A binder at this site had to accommodate acidic side chains, a pair of arginines and several leucines, all on one small surface of helices, strands and loops. The target was pyrroloquinoline quinone biosynthesis protein D from Actinomycetes.

Target sequence: MTDLDATPRLGKGVKTSYDQTRESHVVLFPEGVLVLNETAAAVVGLCDGHTTITGIAAKLAEDFDGVRPEDVADLVARLTARKVVVTDG

Starting nanobody (VHH) sequence: EVQLVESGGGLVQPGRSLTLSCAASGFTVFIYTMGWYRQAPGKQRELVAAIDGGRTDYADSVKGRFTISRDNAKNSIYLQMNSLRPEDTALYYCAAYDSLDLRTYWGQGTQVTVSS

The predicted pose of the binder on its target:
Amino acid sequence: MTDLDATPRLGKGVKTSYDQTRESHVVLFPEGVLVLNETAAAVVGLCDGHTTITGIAAKLAEDFDGVRPEDVADLVARLTARKVVVTDG
Amino acid sequence: EVQLVESGGGLVQPGRSLTLSCAASGFTVFIYTMGWYRQAPGKQRELVAAIDGGRTDYADSVKGRFTISRDNAKNSIYLQMNSLRPEDTALYYCAAYDSLDLRTYWGQGTQVTVSS
Repeated sequence: MTDLDATPRLGKGVKTSYDQTRESHVVLFPEGVLVLNETAAAVVGLCDGHTTITGIAAKLAEDFDGVRPEDVADLVARLTARKVVVTDG
Repeated sequence: EVQLVESGGGLVQPGRSLTLSCAASGFTVFIYTMGWYRQAPGKQRELVAAIDGGRTDYADSVKGRFTISRDNAKNSIYLQMNSLRPEDTALYYCAAYDSLDLRTYWGQGTQVTVSS
């Protein structure tokens, strides 16, 4: 089974914000802050619970050549491991 | 295993151009903040150019002369260096920054020497 049909969404209690000083998006947890690079911020911004990983890759491909769903899946898996997003439900 | 392999360095005359390449393996260049750094003898390593998603950033000393690019299909980044000057002489490093794990991976470097 491929994770490409999963529809990631923000994890429970997770908020995102833009940090003007860092000029970066951040993820706010009760116990800390995670700074996102531009690619991770773009992916997290598309994790709405209704867009598949394939769909996220397609939207990113409007702005970036050579984006593969597998690259997005890898990043989503890493974000899931860090509780930033959830992918199954 | 994360690996970065630079190539394209050499000896060139002032005013000429070079293209540096960095081939990545063990990760996807698209998902990391990728960059070129350089270190001249006796100096600190300095950022030359970075690419992260759709954002690029350059040291003031190279703006208008150097261009960073990314080819996701080849899992590589490049540095096009135009109008080279003797002060561009340095060991050039490819770097990948993993913002989730807070780790920086470095290549071995490729030497660029700009001399008459």

Every structure and binding verdict here came from computation, with no experimental measurement behind it. Residues were numbered sequentially along each chain, not by an antibody scheme.

The first mutant changed Asp52 to Ser in CDR2 and ranked far worse than the starting design. The aspartate had rested against target Asn37 and Glu38 and hydrogen-bonded to the backbone of Glu38 and Thr39, whereas serine hardly reached them. Those backbone bonds apparently outweighed any repulsion from Glu38.

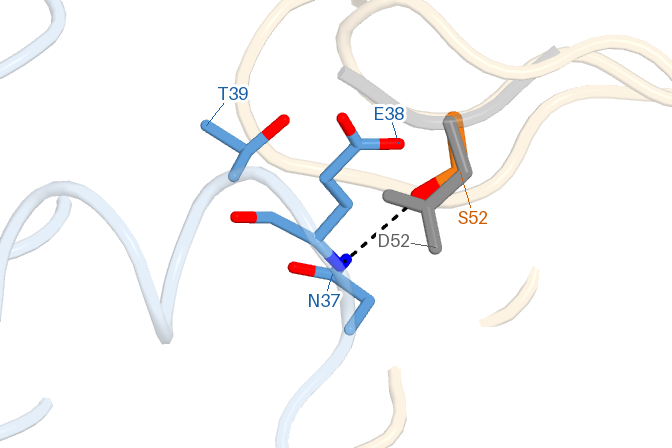
Asp52 to Ser is shown beside target Asn37, Glu38 and Thr39, with the old side chain gray, the new one orange and target residues blue. Throughout, dashed lines are the polar contacts of just the one model drawn; the text goes by what most predictions agree on, which may be fewer bonds.

Changing Asp52 to Arg and CDR3 Leu100 to Trp was strongly disfavored by the calculation. The leucine had nestled against target Leu34, Arg78 and Leu79, its backbone bonded to Arg82. Both replacements were bulkier, but no reliable pose emerged to show whether either clashed.

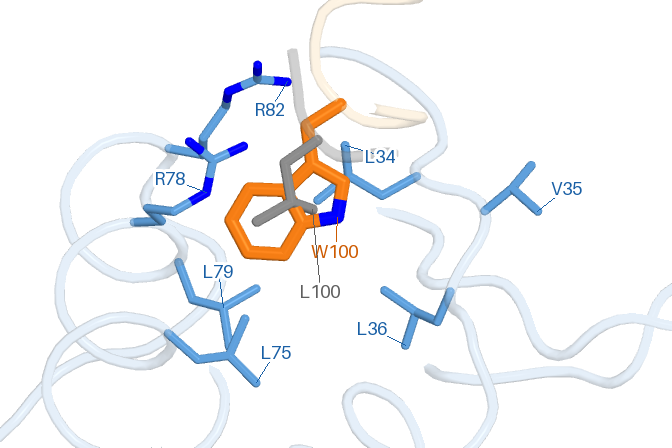
Leu100 to Trp is shown with target Leu34, Arg78, Leu79 and Arg82.

With Phe30 to Ile in CDR1, computed binding went down sharply. The ring had spanned target Thr39, Leu60, Phe64 and Val67. Isoleucine kept the backbone bond to Thr39 but lay only against Val67 and Asp71, suggesting that this patch needed the ring's reach as well as its hydrophobicity.

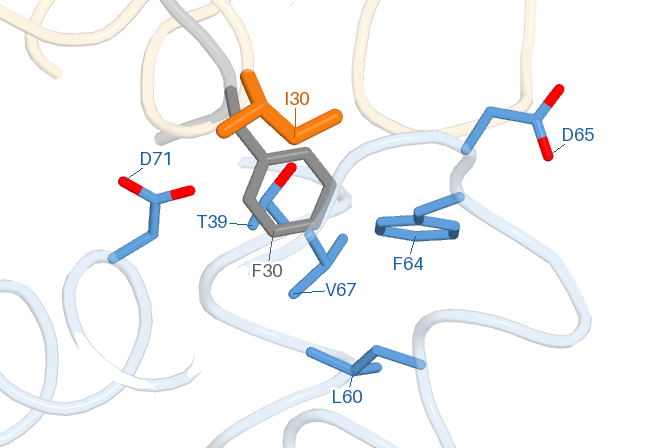
Phe30 to Ile is shown with target Thr39, Leu60, Phe64 and Val67.

Leu100 to Gln was far inferior by the score. The complex could not be modelled with confidence, though a polar amide plausibly made a poor partner for target Leu34 and Leu79.

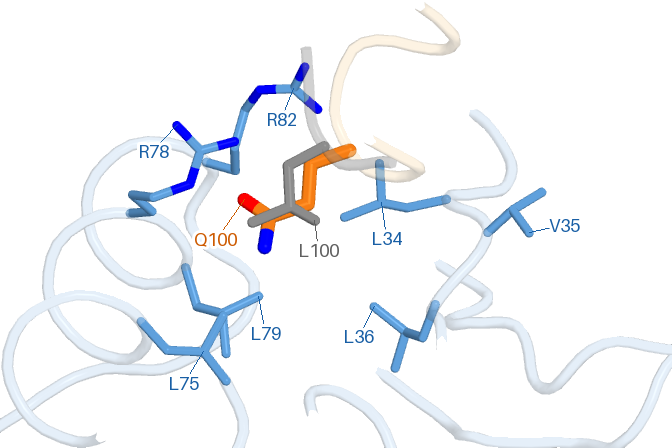
Leu100 to Gln is shown with target Leu34, Arg78 and Leu79.

The mutant combining Thr33 to Lys in CDR1 with Asp101 to Asn in CDR3 ranked better and became the best design so far. Lys33 gave up threonine's hydrogen bond to target Asn37, and Asn101 replaced salt bridges to target Arg78 and Arg82 with a hydrogen bond to Arg82. Arg78 also lost its bridge to binder Asp98, but now touched binder Ile31 and hydrogen-bonded to Tyr32, while binder Asp52 gained a bond to Asn37. This rearrangement may have repaid the lost charge pairs, although neither change could be credited alone.

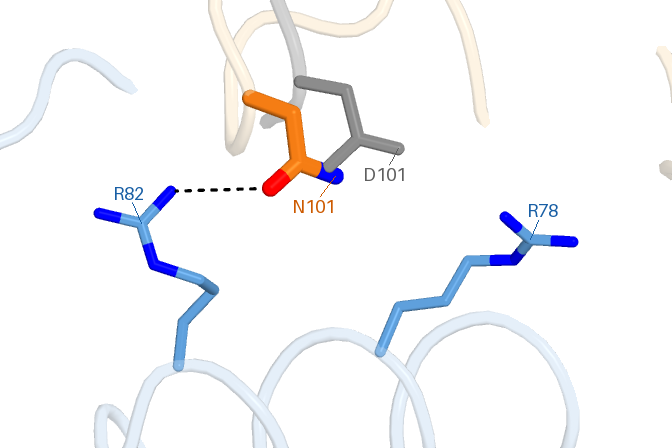
Asp101 to Asn is shown with target Arg78 and Arg82.

On that background, Ile31 to Asn in CDR1 was expected to enhance affinity. Asparagine preserved the backbone bond to target Asn37 and the contact with Leu75, and added a hydrogen bond to the backbone of target Asp71, a likely source of the gain. Binder Tyr32 also settled against target Arg78, although Asn101 lost its bond to target Arg82. This mutant was carried forward as the best design so far.

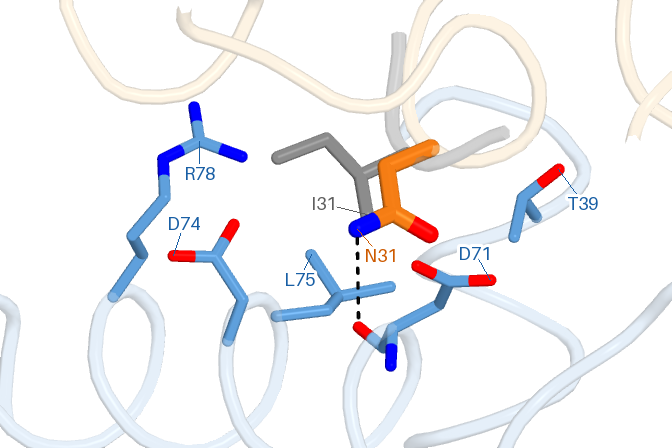
Ile31 to Asn is shown with target Asp71, Leu75 and Arg78.

Changing Asn31 to Ile together with Leu100 to Asp sent computed binding down steeply. No dependable pose was obtained. The reversion removed the amide that had bonded to target Asp71, and a carboxylate beside the target's leucines was probably costly despite the nearby arginines.

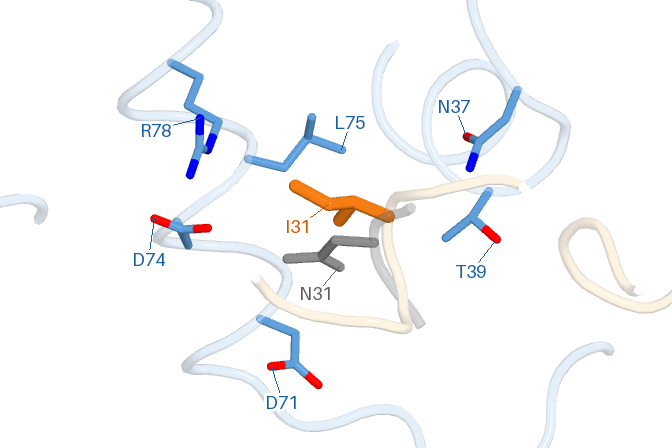
Asn31 to Ile is shown with target Asn37, Asp71 and Leu75.

Asn31 to Ile paired with Tyr32 to Asn ranked far worse. Isoleucine lay against target Asp71, Asp74 and Leu75 without bonding to the Asp71 backbone. The short Asn32 lost both the packing and the hydrogen bond that tyrosine had offered target Arg78, so either change could have contributed.

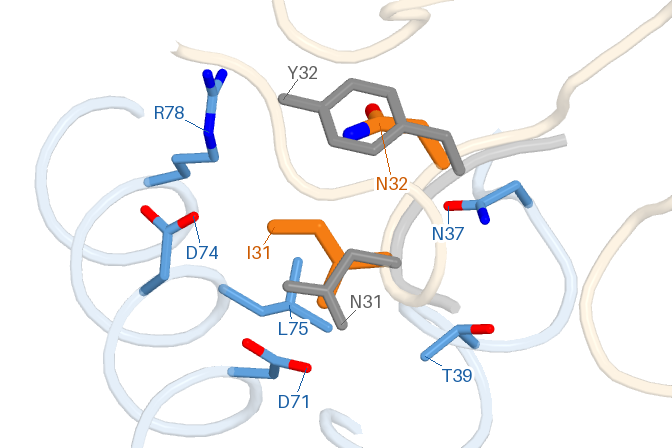
Asn31 to Ile and Tyr32 to Asn are shown with target Asp71, Leu75 and Arg78.

Leu100 to Val was expected to reduce affinity. Valine still met target Arg78, Leu79 and Arg82 but no longer reached Leu34, and binder Tyr32 lost its bond to Arg78. New contacts from binder Ser99 to target Leu36 and Asn37 apparently did not make up for the shorter side chain.

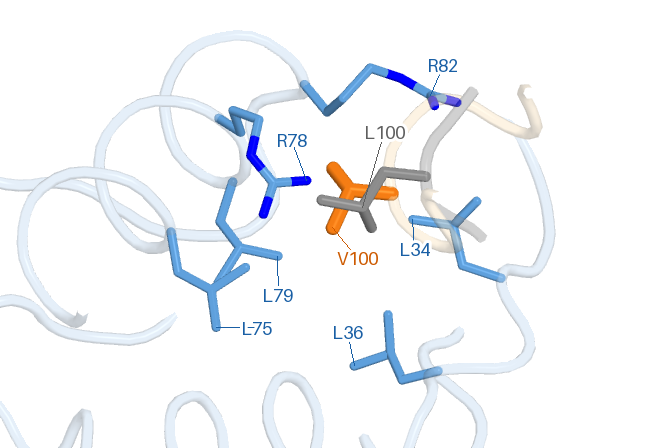
Leu100 to Val is shown with target Leu34, Arg78, Leu79 and Arg82.

The calculation heavily disfavored Leu100 to Lys. The binding geometry was uncertain, but lysine would presumably have placed a positive charge among the target's leucines and close to its Arg78 and Arg82.

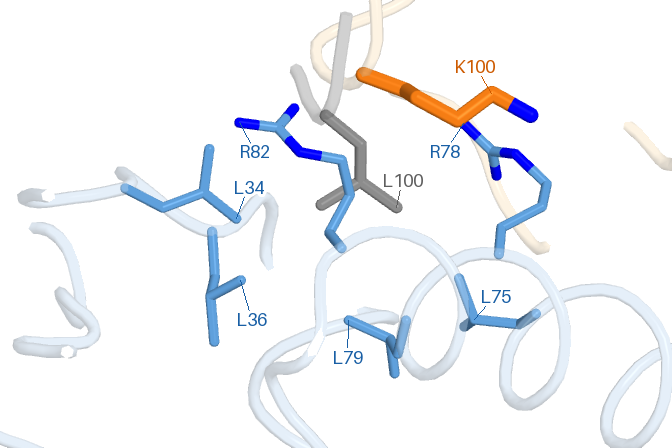
Leu100 to Lys is laid onto the earlier design's pose, near target Leu34, Arg78 and Arg82.

A mutant carrying Tyr32 to Lys and CDR3 Ser99 to Arg was far inferior by the score. Serine had only grazed target residues Leu34 to Asn37, whereas tyrosine had engaged target Arg78. Repulsion from that arginine was possible, but without a trustworthy pose the cause stayed unresolved.

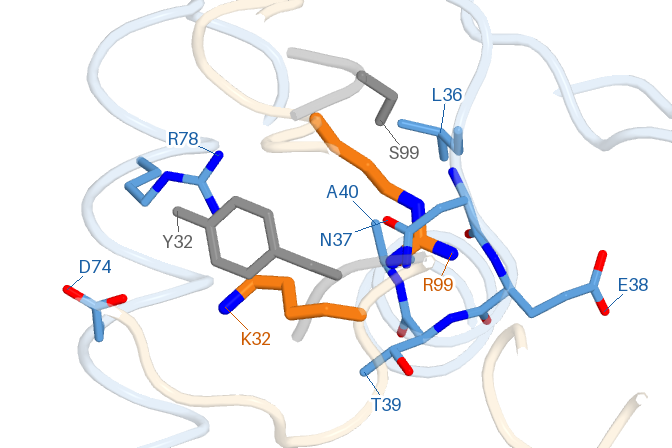
Tyr32 to Lys and Ser99 to Arg are laid onto the earlier design's pose, near target Leu36, Asn37 and Arg78.

Computed binding went down markedly with Lys33 to Ile and Asn101 to Gln. Both old side chains had been peripheral. Isoleucine now leaned on target Asn37 and glutamine merely brushed target Arg82, while binder Tyr32 lost its bond to target Arg78. These small shifts did not readily explain so large a drop.

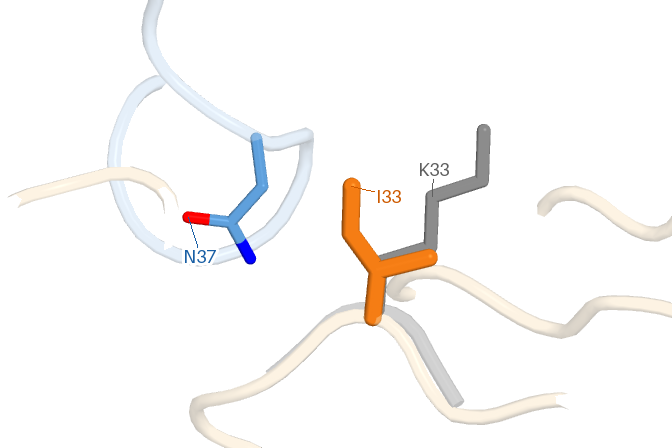
Lys33 to Ile is shown with target Asn37.

Asp52 to Lys was expected to reduce affinity greatly. Although lysine offered a charge complementary to target Glu38, the mutant could not be placed reliably. Unlike aspartate, its side chain could not accept a hydrogen bond from the Glu38 backbone, which probably mattered more.

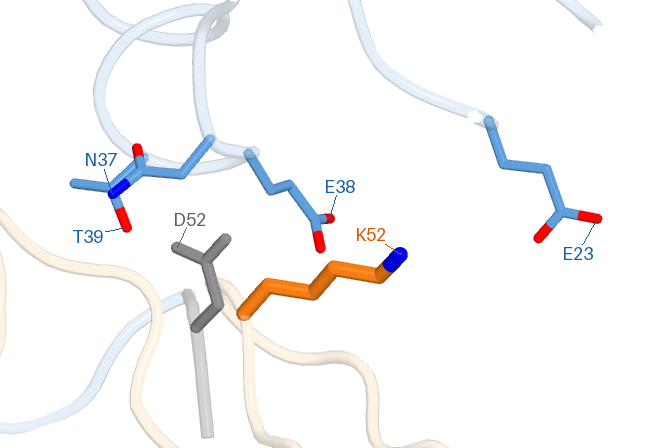
Asp52 to Lys is shown with target Asn37, Glu38 and Thr39.

Arg55 to Lys in CDR2 ranked about the same, and the best design so far kept arginine. Arginine had formed a salt bridge with target Glu23 and bonded to its backbone while resting on target Glu38. Lysine bridged to Glu38 instead, seemingly an even trade between acidic partners.

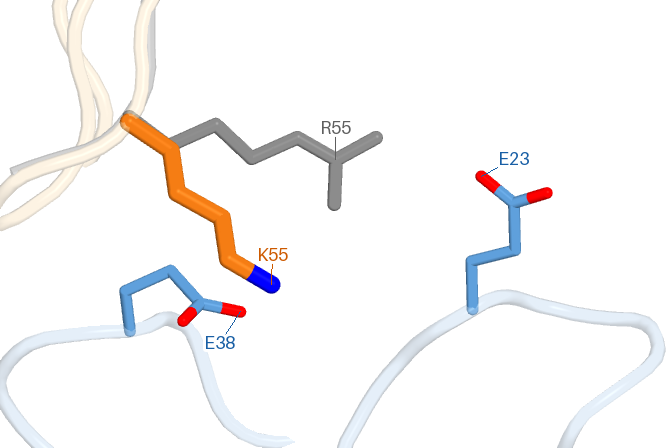
Arg55 to Lys is shown with target Glu23 and Glu38.

Asp52 to Ser with Arg55 to Phe was strongly disfavored by the calculation. Serine hydrogen-bonded to target Glu38 but lost aspartate's bonds to that residue's backbone and to Asn37. Phenylalanine still touched Glu38 but could form no salt bridge. Because Ser52 alone had already been costly in the starting design, phenylalanine's share was unclear.

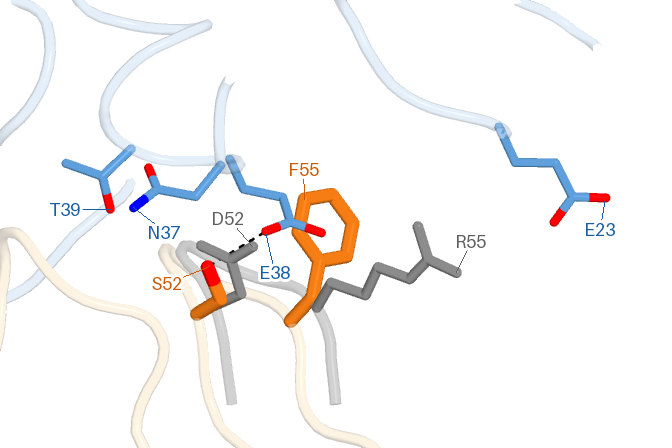
Asp52 to Ser and Arg55 to Phe are shown with target Glu23, Asn37 and Glu38.

Tyr32 to Ile ranked far worse. Isoleucine scarcely met target Arg78, and hydrogen bonds from binder Thr28, Asp52 and Arg55 were also lost. Tyrosine's ring and hydroxyl, well suited to an arginine, may therefore have steadied the wider interface.

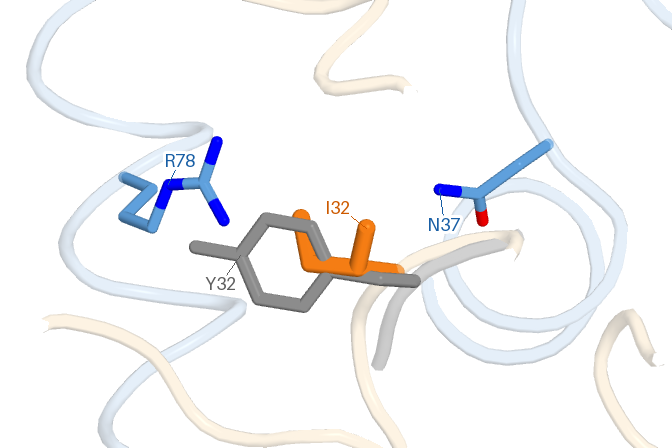
Tyr32 to Ile is shown with target Asn37 and Arg78.

With Asn31 to Lys and Ser99 to Ile, computed binding went down sharply. The longer lysine may have fitted poorly where asparagine had met target Asp71 and Leu75, but the model was too uncertain to separate the changes.

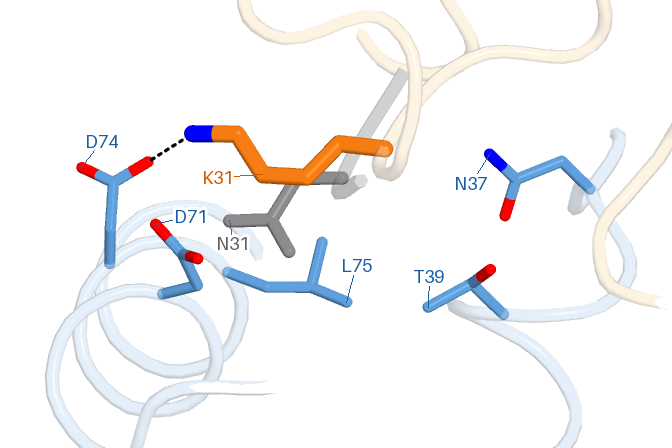
Asn31 to Lys is shown with target Asp71, Asp74 and Leu75.

The best design overall carried Ile31 to Asn, Thr33 to Lys and Asp101 to Asn. It ranked far better than the start, and its interface was predicted with confidence.

Final sequence: EVQLVESGGGLVQPGRSLTLSCAASGFTVFNYKMGWYRQAPGKQRELVAAIDGGRTDYADSVKGRFTISRDNAKNSIYLQMNSLRPEDTALYYCAAYDSLNLRTYWGQGTQVTVSS

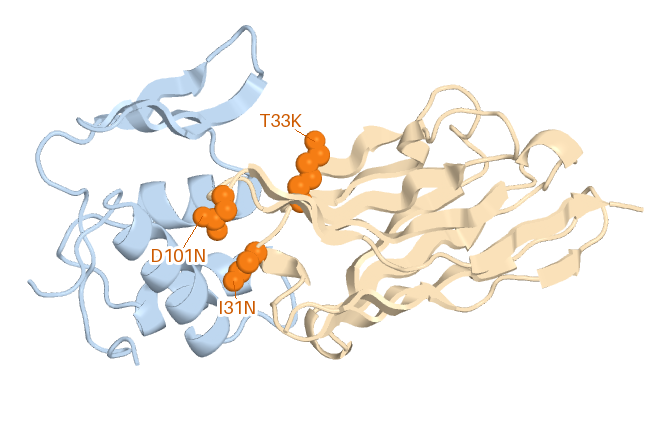
The whole final complex is shown with the target pale blue, the binder pale orange and the side chains that differ from the start as orange spheres.

Taken together, the predictions favored a CDR1 with aromatic Phe30 against target Phe64 and Val67, the small amide of Asn31 at the target's Asp71 backbone, and Tyr32 against target Arg78. In CDR2 they favored Asp52 as a hydrogen-bond acceptor at target Asn37 and Glu38, and accepted either arginine or lysine at position 55. In CDR3 they preferred Leu100, nonpolar and long enough to span target Leu34 and Leu79. Binder Lys33 and Asn101 were supported only as a pair, and the contacts made by binder Thr28, Asn72 and Asp98 were never probed directly. The calculations argued against removing the rings at positions 30 and 32, shortening Leu100 or making it polar or charged, and replacing Asp52 with serine or a basic residue, even beside a target glutamate.